The binder covered a patch of the UPF0102 protein SAMN05421768_103120, from the Bacteroidota/Chlorobiota group, where helices and strands brought hydrophobic side chains together with charged and polar ones. The binder was a 69-residue minibinder that met this surface with two helices. All structures and binding effects described here were computed, and none was measured.

Target sequence: MADHNDFGKIAEDMAADYLQKSGYKVIARNFRFQKAEIDIIAEKNDLIIIVEVKARSTDAFMLPQEAVTKTKIKSIVSAANHYMEEFDKDNEVRFDIISVLPDEKRNLIIDHIPDAFQALDAN

Starting binder: MSRRERHEEIARRVERELESLEKSADETEAALAIALQGDPEAAEELDERLFNIHASMQQKRRLIEELRA

Here is the predicted structure of the unmutated complex.
Amino acid sequence: MADHNDFGKIAEDMAADYLQKSGYKVIARNFRFQKAEIDIIAEKNDLIIIVEVKARSTDAFMLPQEAVTKTKIKSIVSAANHYMEEFDKDNEVRFDIISVLPDEKRNLIIDHIPDAFQALDAN
Amino acid sequence: MSRRERHEEIARRVERELESLEKSADETEAALAIALQGDPEAAEELDERLFNIHASMQQKRRLIEELRA
């Protein structure tokens, strides 16, 4: 029986490893506030990066920047604001998307879209 | 049996599992190509299934590398 529920963690693990190798410090994963969840929170220099991780086998369904609805953006921004307040952070915040998808040889690869949306996109 | 020999025996078993997953990926890919032509609900399910197969394949490839290092 395929263990479907654990493979979202694989995509998140790959994204975290990619960020770490790219000079980011991963400071939180699966951060929750009320009904909102942030997959990864990272830091590079003075920038806090809020990362949404997407797992796909094909481009046929959507582009990564089209994957986040206004409702989802509002949710992520709310959780990010709480994180910044709770941990007394005043850093600039950036919202990124990382997609995990296979190449032609069925190796899972990273597609990183920095600054994929902004807080005012929630309006 | 030496540690190296035990690791190689395990690696060969994992390679056979990887070959089975490749076959499943091929079948799922073929089904997905058909579903994309007119059954979006099936396509979404098959895409998710195919991702899970690819993730399993990735884990097994890494294990083989580790065993043969």

Every edit was made to the parent, meaning the best binder so far.

Trial 1 put aspartate in place of Glu29 and leucine in place of Asn52. Predicted binding strength seemed higher than for the starting design. Asp29 kept the salt bridge to target Arg106, while Leu52 extended its packing from target Phe7 to Asp6, plausibly suiting the aromatic ring better than an amide had. Both edits were carried forward.

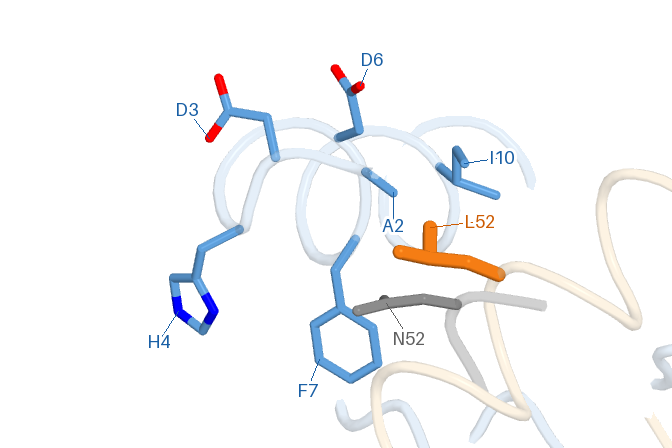
Leucine in place of Asn52 near target Asp6 and Phe7, with the old side chain gray, the new one orange and target residues blue. Here and below, any dashes link polar atoms that lie close in one sampled model; the discussion ignores those that don't recur across predictions.

With glutamate in place of Asp26 and valine in place of Phe51, trial 2 was predicted to bind far worse. No reliable complex emerged. In the parent, Asp26 paired with target Arg106, and Phe51 lay among target Phe7, Ile10, Ala11, Ala55, Val100 and Leu108, a pocket valine was probably too small to fill.

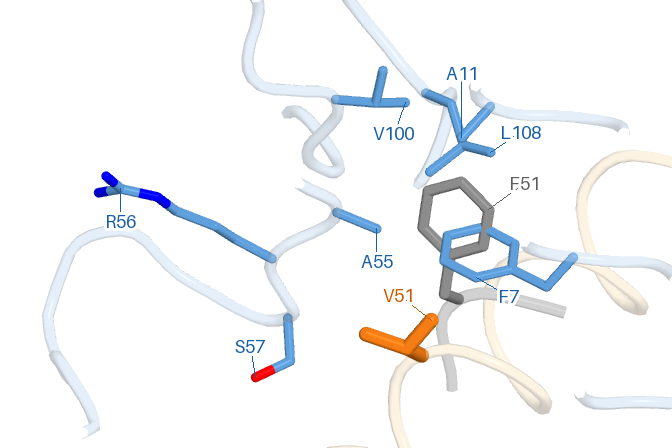
Valine in place of Phe51, near target Phe7, Val100 and Leu108.

Trial 3 introduced tyrosine in place of Asp29, methionine in place of His54 and histidine in place of Arg61. Computed affinity decreased. Met54 preserved the packing, but all three positions lost their polar bonds to target Arg106, which may have explained the decline.

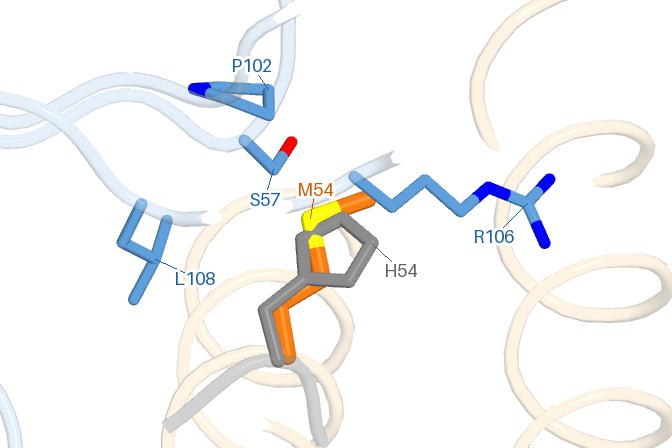
Methionine in place of His54, near target Pro102, Arg106 and Leu108.

Owing to isoleucine in place of Ala25, phenylalanine in place of Leu36 and isoleucine in place of Leu52, the modelled complex weakened in trial 4. The old residues had touched target Arg106, Phe61 and the Asp6/Phe7 pair, respectively. Bulk or branching may have interfered, but the binder's placement was too uncertain to tell.

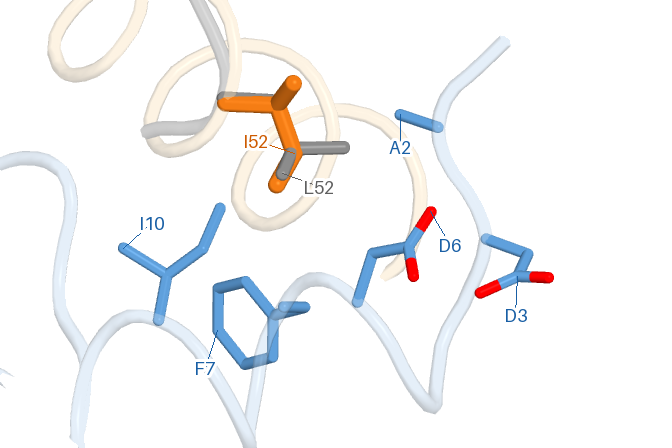
Isoleucine in place of Leu52, near target Asp6 and Phe7.

After trial 5 put tyrosine in place of Asp26, serine in place of Asp47 and valine in place of Phe51, the predicted interface was far less stable. No dependable structure resulted. The edits jeopardized a salt bridge to target Arg106, hydrogen bonds to the backbone of target Ser57 and Thr58, and the hydrophobic pocket all at once.

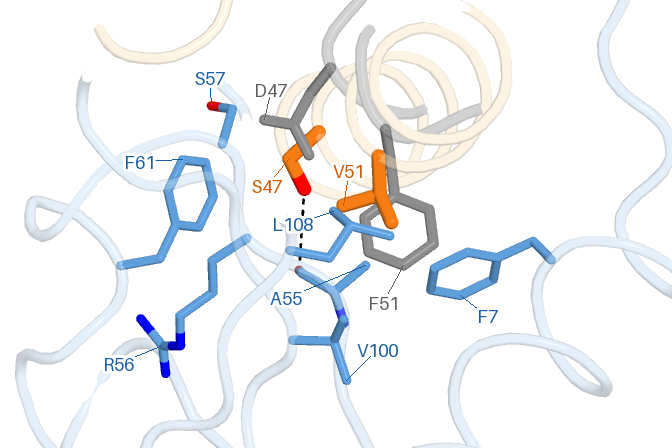
Valine in place of Phe51 and serine in place of Asp47, near target Phe7, Arg56 and Ser57.

Trial 6 had histidine in place of Asp29 and alanine in place of Leu52. Predicted binding strength fell below the parent's. The salt bridge from position 29 to target Arg106 disappeared, and the short Ala52 reached target Phe7 but no longer Asp6.

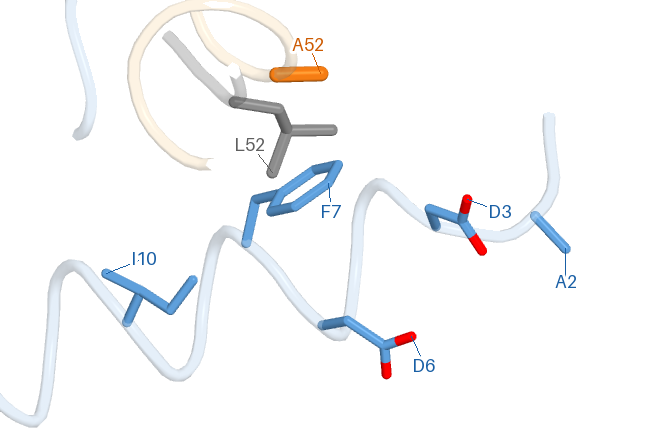
Alanine in place of Leu52, near target Asp6 and Phe7.

With tyrosine in place of Phe51, arginine in place of Leu52 and leucine in place of Met57, trial 7 was expected to bind much worse. The binder could not be placed reliably. All three old residues had supplied nonpolar packing, and the loss could not be assigned to any one edit.

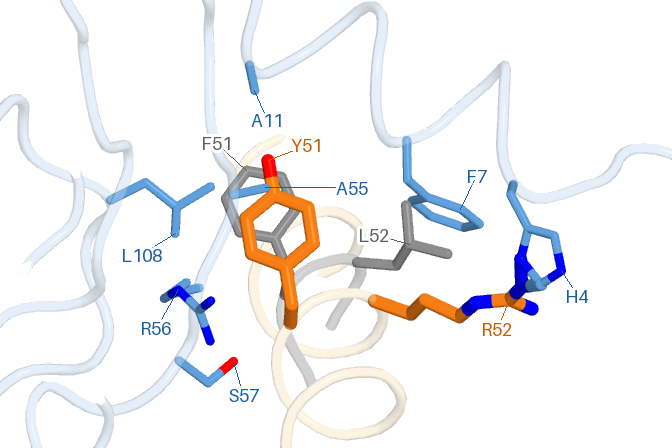
Tyrosine in place of Phe51 and arginine in place of Leu52, near target His4, Phe7 and Leu108.

Trial 8 put glutamate in place of Asp29, tryptophan in place of Asp47 and tyrosine in place of Ala55. Predicted affinity increased. Asp47 had bonded to the backbone of target Ser57 and Thr58, but sat near the like charge of target Glu66. Trp47 instead bonded to the backbone of target Ala55 and spread over target Phe7, Arg56, Ser57, Ala60, Leu101 and Pro102. Tyr55 reached beyond target Ile10 to Met14 and Leu108, and Glu29 kept its salt bridge. The two rings probably buried more hydrophobic surface, and all three edits entered the parent.

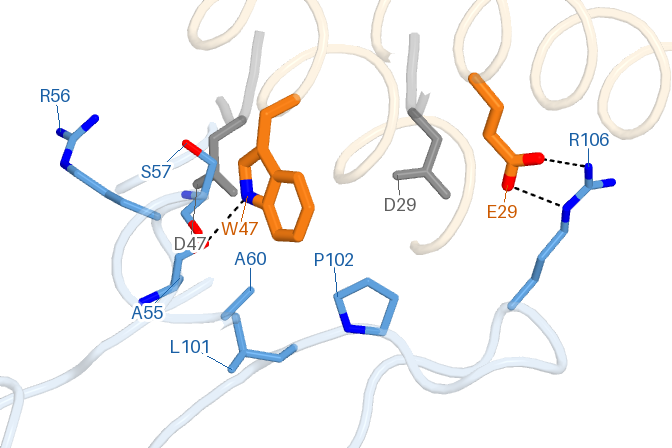
Tryptophan in place of Asp47 and glutamate in place of Asp29, near target Ala55, Pro102 and Arg106.

Owing to tyrosine in place of Glu29 and phenylalanine in place of Leu52, the modelled complex weakened sharply in trial 9. Its geometry was unresolved, though losing an acid beside target Arg106 and crowding target Asp6 were both possible causes.

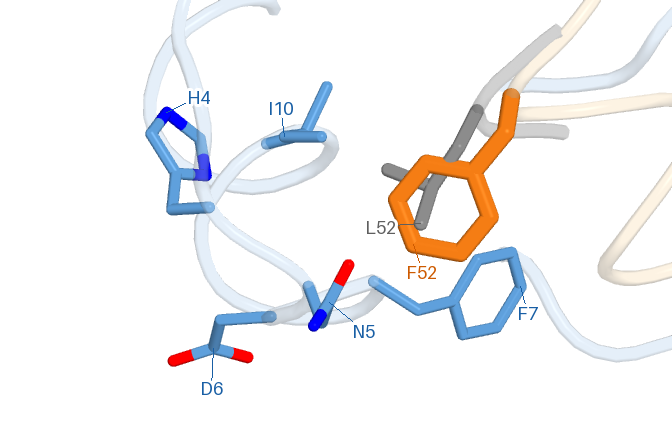
Phenylalanine in place of Leu52, near target Asp6 and Phe7.

After trial 10 introduced methionine in place of Glu22 and leucine in place of Glu29, the computed interface looked far less stable. No trustworthy arrangement was found. Glu22 had only grazed target Arg106, whereas Glu29 had formed a salt bridge with it, making that the likelier loss.

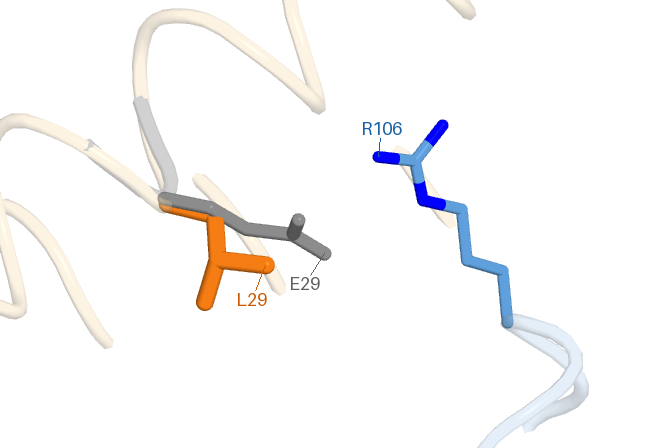
Leucine in place of Glu29, overlaid on the parent's pose beside target Arg106.

Trial 11 had tyrosine in place of Glu22 and serine in place of Ala25. Modelled binding strength seemed lower than the parent's. Tyr22 gained packing against target Arg106 and Ser25 added a hydrogen bond to it, so the contacts did not explain the result.

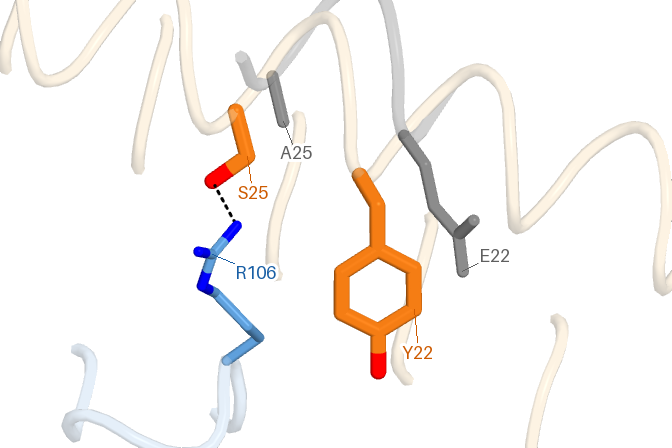
Serine in place of Ala25 and tyrosine in place of Glu22, beside target Arg106.

With glutamine in place of Glu48 and isoleucine in place of His54, trial 12 was predicted to bind better. Gln48 gave up a salt bridge to target Arg56 but stayed against target Phe7. Ile54 retained target Pro102, Arg106 and Leu108 and added Asn107, perhaps fitting this strand surface more closely. Elsewhere, binder Glu22 gained a salt bridge to target Arg106, and binder Glu44 a hydrogen bond to the backbone of target Ser57. Both edits were kept.

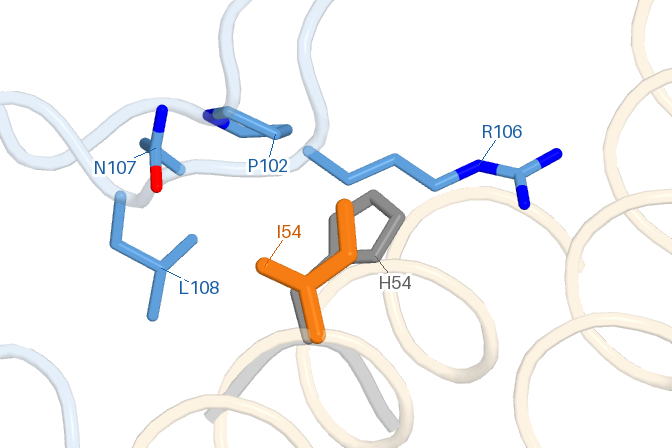
Isoleucine in place of His54, near target Pro102, Arg106, Asn107 and Leu108.

Trial 13 put tyrosine in place of Ile54 and isoleucine in place of Tyr55. Computed affinity decreased. Ile55 kept the same partners, but Tyr54 lost target Asn107 and Leu108, and binder Glu22 and Ala25 let go of target Arg106. The larger ring may have fitted poorly there.

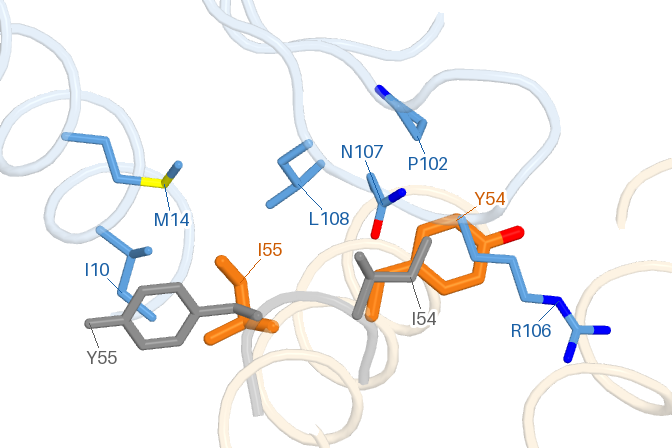
Tyrosine in place of Ile54 and isoleucine in place of Tyr55, near target Ile10, Pro102 and Leu108.

Owing to leucine in place of Asp26 and aspartate in place of Gln48, the predicted complex weakened greatly in trial 14. Asp48 gained bonds to target His4 and Arg56, but these apparently could not offset the salt bridges to target Arg106 lost from binder positions 22 and 26.

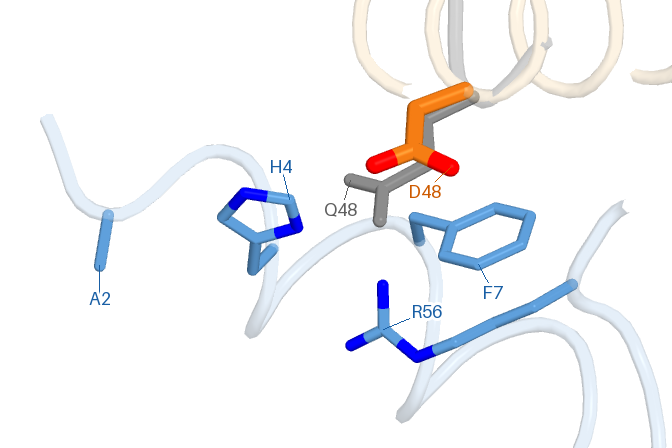
Aspartate in place of Gln48, near target His4, Phe7 and Arg56.

After trial 15 put lysine in place of Glu45 and aspartate in place of Trp47, the modelled interface was plausibly less stable. Position 45 made no lasting contact either way. Asp47 hydrogen-bonded to target Ser57 but lacked the indole's packing across target Arg56, Ala60, Phe61 and Pro102, probably the greater cost.

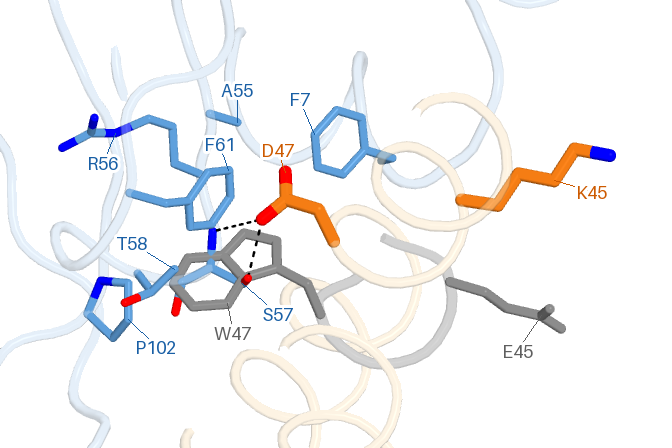
Aspartate in place of Trp47 and lysine in place of Glu45, with target Arg56, Ser57 and Phe61.

Trial 16 had methionine in place of Phe51 and serine in place of Arg61. Predicted binding strength was below the parent's. Met51 touched target Phe7 and Pro102 but missed the rest of the pocket, and Ser61 seemed too short to maintain the hydrogen bonds to target Arg106 and Asn107.

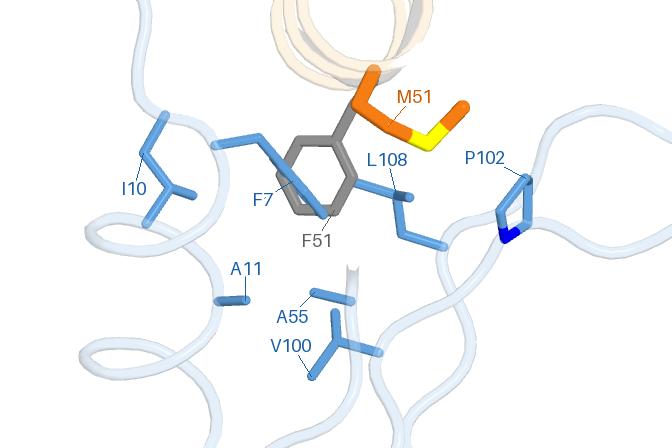
Methionine in place of Phe51, near target Phe7, Val100 and Pro102.

With lysine in place of Ala25 and alanine in place of Tyr55, trial 17 was expected to bind far worse. Lys25 brought a positive charge beside target Arg106, while Ala55 lost target Met14 and scarcely reached Ile10 and Leu108. Repulsion and lost burial may both have contributed.

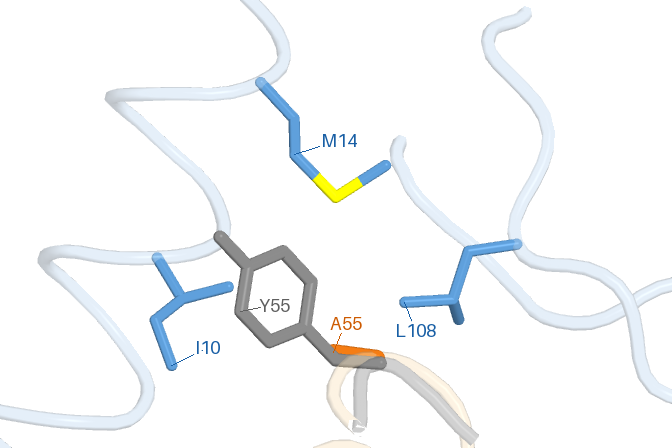
Alanine in place of Tyr55, near target Ile10, Met14 and Leu108.

Trial 18 introduced tyrosine in place of Phe51 and lysine in place of Arg61. Computed affinity roughly held. Tyr51 occupied the pocket and bonded to the backbone of target Val100, whereas Lys61 lost arginine's hydrogen bonds to target Arg106 and Asn107. The effects may have cancelled, and the parent was retained.

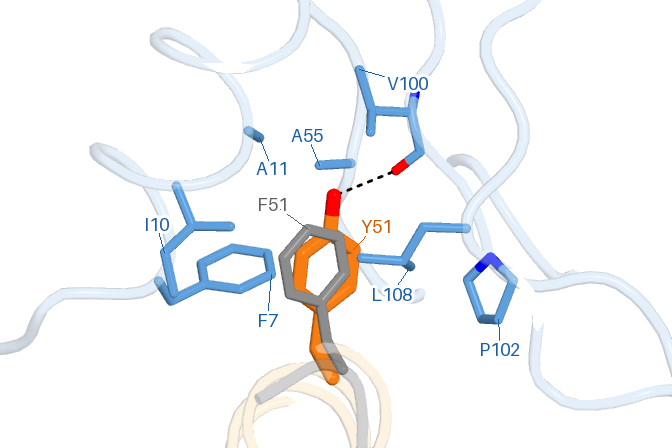
Tyrosine in place of Phe51, near target Phe7, Val100 and Leu108.

Owing to asparagine in place of Asp26 and arginine in place of Ile54, the modelled complex weakened severely in trial 19. No binding mode was well defined. The edits removed a negative charge and added a positive one around target Arg106, which probably repelled it.

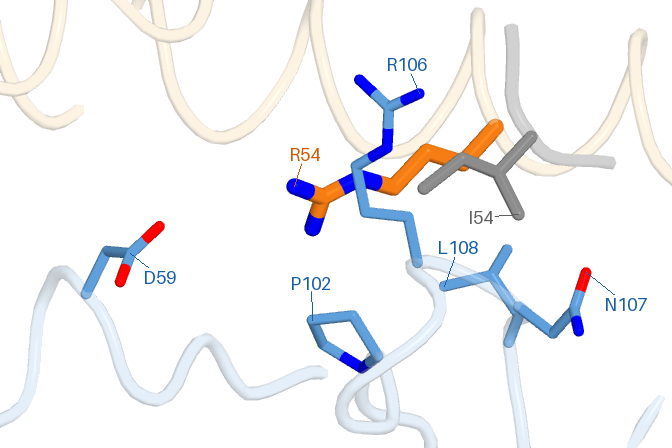
Arginine in place of Ile54, near target Pro102, Arg106 and Leu108.

The best design came from trial 12 and was predicted, with a confident interface, to bind far better than the start. It carried Trp47, Gln48, Leu52, Ile54 and Tyr55, with position 29 back at glutamate.

Final binder: MSRRERHEEIARRVERELESLEKSADETEAALAIALQGDPEAAEELWQRLFLIIYSMQQKRRLIEELRA

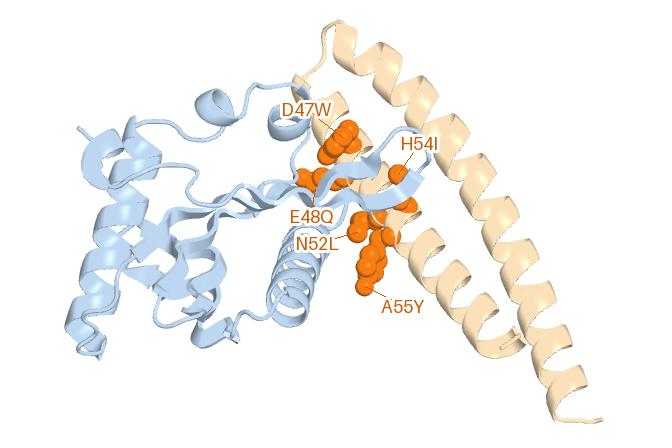
The final complex, with the target pale blue, the binder pale orange and side chains that differ from the start as orange spheres.

Because edits always came in groups, preferences at single positions remained inferences. On the binder's first helix, the predictions favored acids at 22, 26 and 29 around target Arg106, with a small alanine at 25. On the second, they favored broad hydrophobic packing: tryptophan at 47, an aromatic ring at 51 in the pocket between target Phe7 and Leu108, leucine at 52, isoleucine at 54, and tyrosine at 55 over target Ile10 and Met14. Binder Glu44 and Arg61 supplied polar bonds at either end. The predictions disfavored variants that removed the acids at 26 or 29, placed positive charge at 25 or 54, or shrank the side chains at 47, 51 or 55.